# Mutating a minibinder against a TfoX N-terminal domain-containing protein

This site on a TfoX N-terminal domain-containing protein from Mucilaginibacter mixes nonpolar side chains with glutamates, aspartate and lysines. A binder must cover the greasy surface without stranding the neighboring charges away from water. The structures and binding effects described here are computed predictions, not experimental findings.

Target sequence: MPYDKFLAERLRMALARVPNIVVEEQYKMGGVTFMVNDIMCTRAHRSGGIMQRCLPQLTDELVKNAGVQRMEMRGKPLKTGWLLISPEAVDSEAEFEFWLDIALEAGKVAKPSKKRTE

Starting 91-residue minibinder: QREEERRELKRFVRAAQAFAKLAIRTYMRGFRLFNRLARRSSEDQQEAFEELRRAARASFREYLAFYVAVVRDYAEAHGLDPDDFFASLFQ

Each design derives from the reference, meaning the best design so far. Binder residues are spelled out, while three-letter names denote target residues.

## Alanine 20 to arginine, arginine 32 to tryptophan, phenylalanine 60 to leucine

In binder helix 1, alanine 20 touches Leu58 and arginine 32 hydrogen-bonds to Asn65. In helix 2, phenylalanine 60 contacts Phe98 and Ile102. Predicted affinity is much lower than the reference's, and no reliable binding mode emerges. Placing a charge against Leu58 and shrinking a nonpolar contact may both contribute.

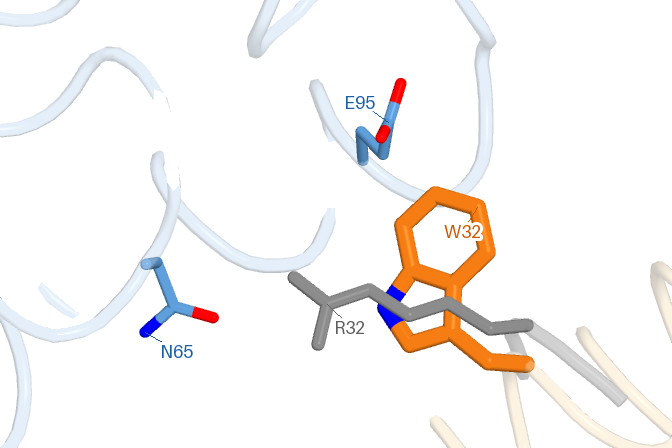
Arginine 32 (gray) to tryptophan (orange), overlaid on the reference pose, with target Asn65 and Glu95 (blue). The close-ups each come from a single predicted structure, whose polar contacts are dashed; a bond that most other predictions lack is treated as absent in the text.

## Alanine 20 to glycine, arginine 32 to glutamate, tyrosine 67 to methionine

Alanine 20 and arginine 32 meet Leu58 and Asn65, respectively, while tyrosine 67 covers Leu55 and Leu58 and hydrogen-bonds to Gln57. These mutations make a poorer predicted binder, with an uncertain pose. Glycine may loosen the helix, and methionine lacks tyrosine's hydroxyl.

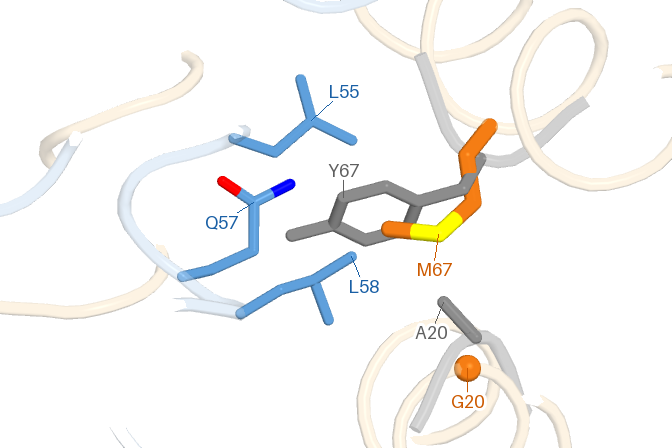
Tyrosine 67 to methionine and alanine 20 to glycine, with target Leu55, Gln57 and Leu58.

## Arginine 53 to lysine, alanine 65 to methionine, tyrosine 67 to arginine

Along helix 2, arginine 53 contacts Ala94 and pairs with Glu97, alanine 65 grazes Glu105, and tyrosine 67 covers Leu55 and Leu58. Computationally, this design binds far less favorably than the reference. Its placement is unresolved, but arginine probably suits the leucine patch poorly.

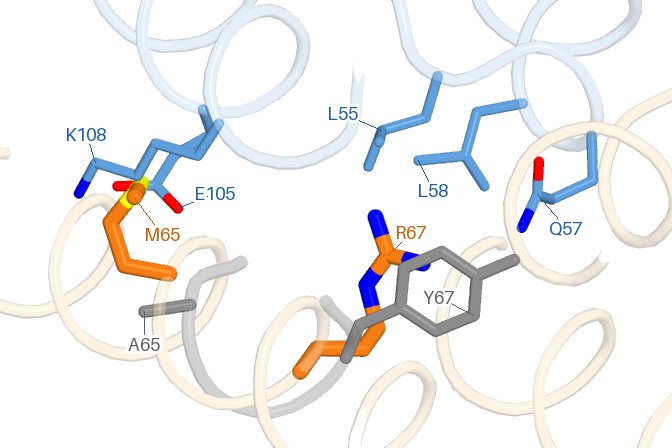
Tyrosine 67 to arginine and alanine 65 to methionine, overlaid on the reference pose, with target Leu55, Leu58 and Glu105.

## Arginine 53 to isoleucine, phenylalanine 60 to tyrosine, leucine 64 to phenylalanine

Arginine 53 pairs with Glu97, while phenylalanine 60 and leucine 64 share Ile102. Modelled affinity is lower, with no dependable pose. Larger side chains may crowd Ile102, and isoleucine cannot form a salt bridge.

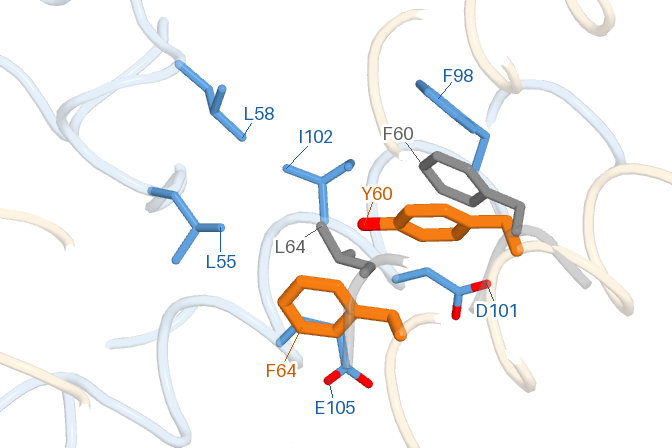
Leucine 64 to phenylalanine and phenylalanine 60 to tyrosine, with target Phe98, Ile102 and Glu105.

## Arginine 25 to glutamate

Arginine 25, in helix 1, forms a salt bridge with Glu61 but also lies near the positive Lys64. Reversing its charge weakens predicted binding and leaves the pose uncertain. Repulsion from Glu61 likely outweighs any attraction to Lys64.

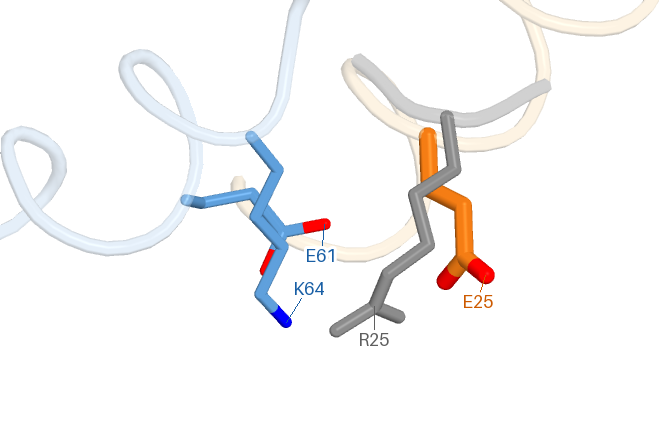
Arginine 25 to glutamate, with target Glu61 and Lys64.

## Alanine 75 to glutamine

Alanine 75, late in helix 2, has no consistent target contact. Computationally, the design binds far more favorably and becomes the reference. Glutamine only brushes Val109, while valine 71 gains contact with Val109 and valine 68 shifts from it to Glu105 and Lys108. This repacking may help, since the direct contact hardly explains so large a gain.

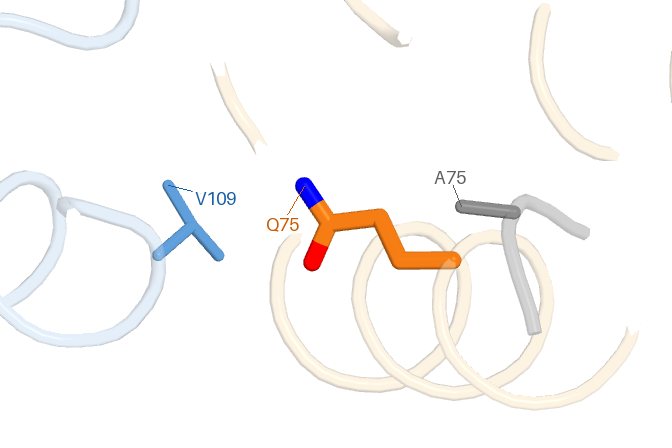
Alanine 75 to glutamine, with target Val109.

## Arginine 53 to glycine

Arginine 53 rests against Ala94 and pairs with Glu97. Predicted affinity is much lower. Glycine keeps neither interaction, and the distant aspartate 81 loses its packing against Lys111. The lost contacts and a more flexible helix 2 are plausible causes.

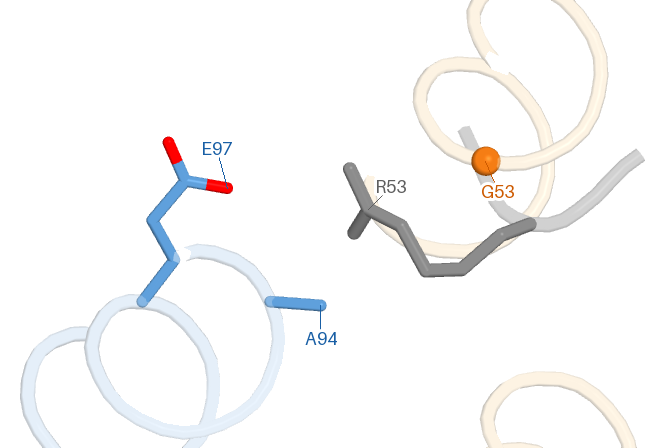
Arginine 53 to glycine, with target Ala94 and Glu97.

## Alanine 65 to aspartate

Alanine 65 lies just within reach of Glu105. The mutation makes a poorer predicted binder. Aspartate forms a salt bridge with Lys108 but approaches the negative Glu105, and leucine 64 loses Ile102. Repulsion and lost packing apparently outweigh the new pairing.

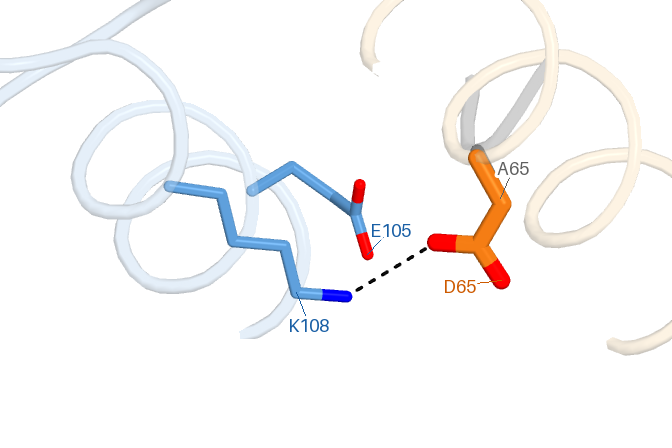
Alanine 65 to aspartate, with target Glu105 and Lys108.

## Isoleucine 24 to methionine, arginine 72 to tyrosine, aspartate 81 to glutamate

Isoleucine 24, in helix 1, sits among Leu58, Leu62, Phe98 and Ile102. Arginine 72 grazes Lys108 and Val109, and aspartate 81, in a loop, pairs with Lys111. Computed binding is far less favorable. Methionine keeps both leucines but trades Phe98 and Ile102 for Glu61, and the other replacements make no lasting contact. Branched isoleucine may fill this patch better, though its effect is not isolated.

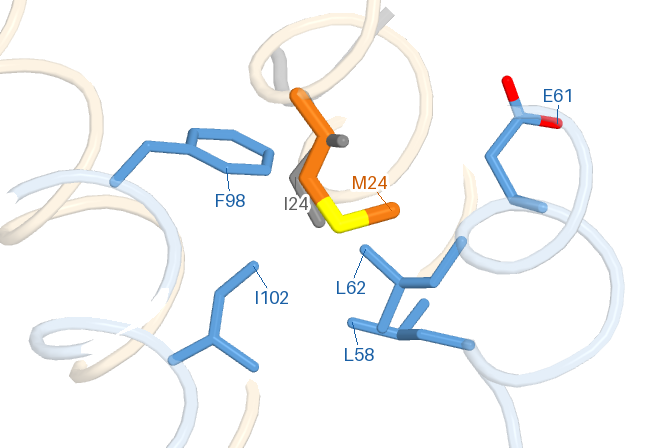
Isoleucine 24 to methionine, with target Leu58, Glu61, Leu62, Phe98 and Ile102.

## Leucine 64 to methionine, glutamine 75 to methionine, phenylalanine 86 to tyrosine

Leucine 64 contacts Ile102 and Glu105, glutamine 75 brushes Val109, and phenylalanine 86, in helix 3, meets Pro56, Gln57 and Val109. Predicted affinity falls sharply. Without a trustworthy pose, contacts cannot explain the loss.

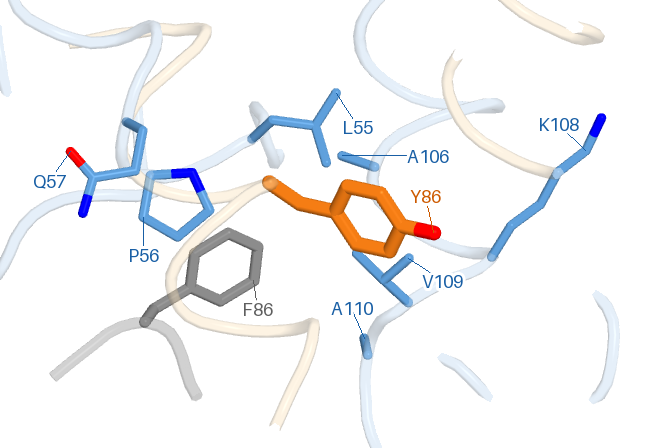
Phenylalanine 86 to tyrosine, overlaid on the reference pose, with target Pro56, Gln57 and Val109.

## Arginine 61 to glutamine, proline 82 to leucine, phenylalanine 90 to leucine

Arginine 61 pairs with Asp101, proline 82 touches Val109, and phenylalanine 90 lies against Gln57. These mutations weaken modelled binding. Leucine 82 adds contact with Pro56, but leucine 90 disengages and glutamine replaces the salt bridge with a hydrogen bond. The losses seem to exceed the gain.

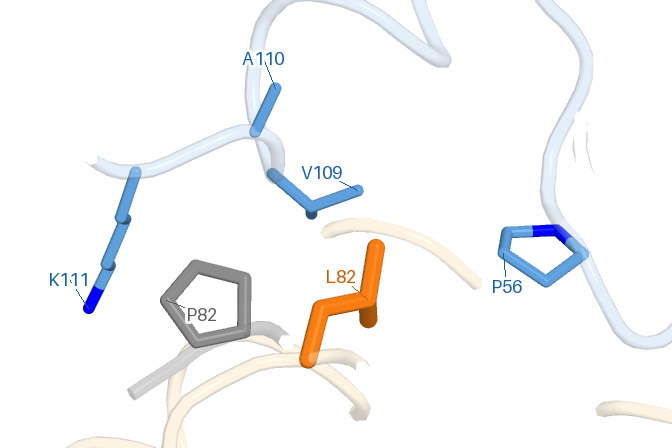
Proline 82 to leucine, with target Pro56 and Val109.

## Phenylalanine 31 to tyrosine, leucine 64 to arginine, arginine 72 to glutamate

Phenylalanine 31, in helix 1, covers Ala94 and Glu95. Leucine 64 meets Ile102 and Glu105, and arginine 72 skims Lys108 and Val109. Computationally, the design binds far less favorably and cannot be placed reliably. Burying arginine's charge against Ile102 is one possible cause.

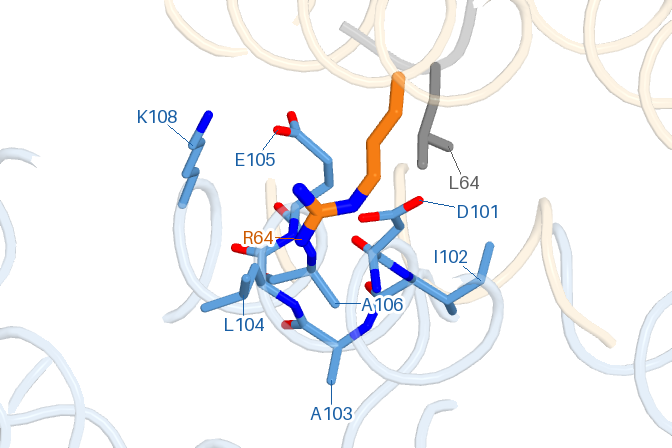
Leucine 64 to arginine, overlaid on the reference pose, with target Asp101, Ile102 and Glu105.

## Lysine 21 to serine, tyrosine 27 to histidine, alanine 65 to leucine

Lysine 21 hydrogen-bonds to the Gln57 backbone and lies along Leu58 and Glu61. Tyrosine 27 contacts Phe98, and alanine 65 grazes Glu105. Expected affinity is much lower. The pose is unresolved, but the smaller helix 1 residues probably cover less nonpolar surface.

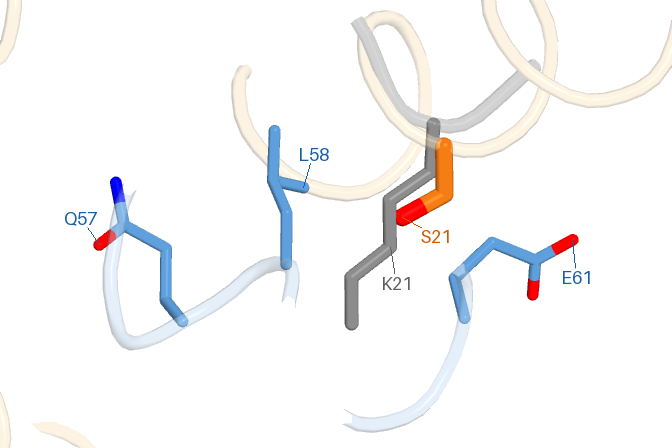
Lysine 21 to serine, with target Gln57, Leu58 and Glu61.

## Glutamine 17 to serine, arginine 53 to threonine, leucine 89 to lysine

Glutamine 17 and leucine 89 both touch Gln57, while arginine 53 engages Ala94 and Glu97. The result is a poorer predicted binder. Serine and threonine make only glancing contacts, and lysine makes no steady one. Tyrosine 67 gains a hydrogen bond to Gln57, apparently too little to compensate.

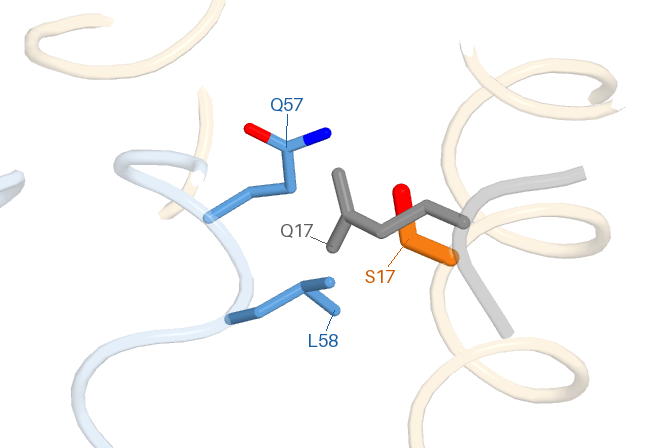
Glutamine 17 to serine, with target Gln57 and Leu58.

## Phenylalanine 31 to tyrosine, aspartate 81 to phenylalanine, phenylalanine 85 to lysine

Phenylalanine 31 covers Ala94 and Glu95, aspartate 81 pairs with Lys111, and phenylalanine 85 has no regular target partner. Computed binding is more favorable, and this design becomes the reference. Tyrosine keeps the ring contacts and adds a hydrogen bond to Ser92. Phenylalanine 81 lies against Lys111, lysine 85 stays unengaged, and phenylalanine 86 gains Met51 and Met71. Both the hydroxyl and the added packing may contribute.

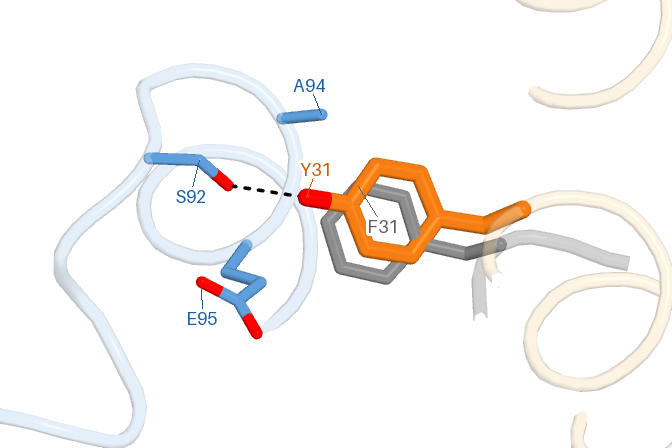
Phenylalanine 31 to tyrosine, with target Ser92, Ala94 and Glu95.

## Arginine 25 to tyrosine, arginine 32 to tyrosine, phenylalanine 60 to aspartate

Arginine 25 pairs with Glu61, arginine 32 brushes Asn65, and phenylalanine 60 contacts Phe98 and Ile102. Predicted affinity is much lower, with no reliable pose. A carboxylate facing nonpolar residues is likely costly, as is losing the salt bridge.

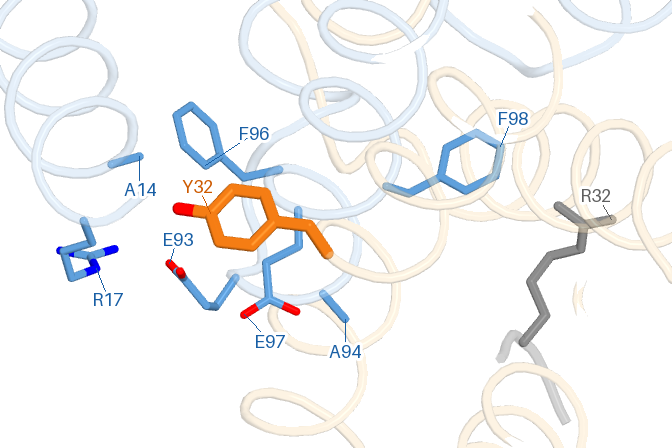
Arginine 32 to tyrosine, overlaid on the reference pose, with target Glu93, Ala94, Phe96 and Glu97.

## Arginine 54 to glutamine, arginine 57 to tyrosine, valine 71 to isoleucine

In helix 2, arginine 54 has no consistent target contact, arginine 57 pairs with Glu97 and Asp101, and valine 71 touches Val109. These mutations make a better predicted binder and are kept. Tyrosine lies against Glu97 and Phe98, hydrogen-bonding to their backbone and to Asp101. Isoleucine also reaches Leu55, while glutamine remains unengaged. The added packing and hydrogen bonds may offset the lost salt bridges, including that between arginine 53 and Glu97.

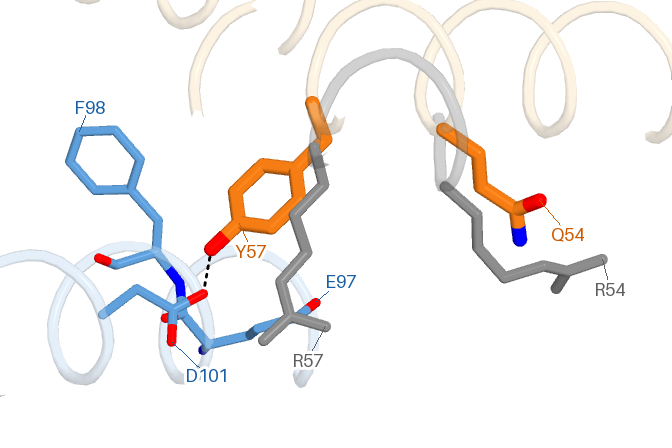
Arginine 57 to tyrosine and arginine 54 to glutamine, with target Glu97, Phe98 and Asp101.

## The resulting design and the target's preferences

This last reference is the best design overall and is predicted to bind far better than the start. Its new residues are tyrosine 31, glutamine 54, tyrosine 57, isoleucine 71, glutamine 75, phenylalanine 81 and lysine 85.

Final sequence: QREEERRELKRFVRAAQAFAKLAIRTYMRGYRLFNRLARRSSEDQQEAFEELRQAAYASFREYLAFYVAVIRDYQEAHGLFPDDKFASLFQ

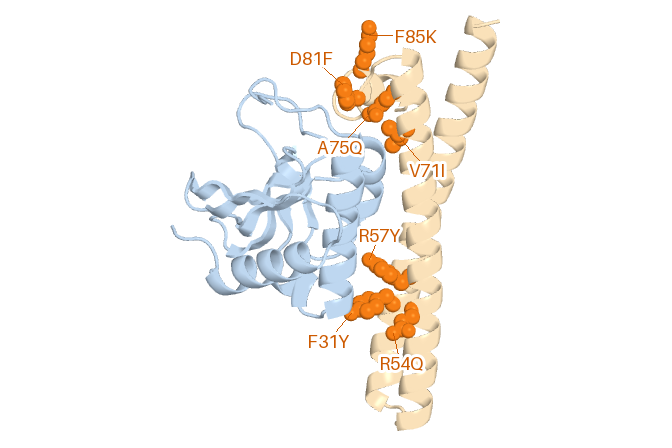
The final complex, with the target pale blue, the binder pale orange and the mutated side chains as orange spheres.

The predictions favor a nonpolar center, with isoleucine 24, tyrosine 27, phenylalanine 60, leucine 64 and tyrosine 67 together covering the target's Leu55, Leu58, Leu62, Phe98 and Ile102. Around it, single mutations support arginine at 25 facing Glu61, arginine over glycine at 53, and glutamine at 75 beside Val109. Evidence from combined mutations, which is less specific, favors hydrogen-bonding aromatic rings at 31 and 57, isoleucine at 71 and phenylalanine at 81.

The predictions disfavor acidic side chains beside Glu61 or Glu105, as well as designs that put charge at binder positions 20, 60, 64 or 67. They allow a salt bridge to be given up in some designs where an aromatic ring supplies packing in its place.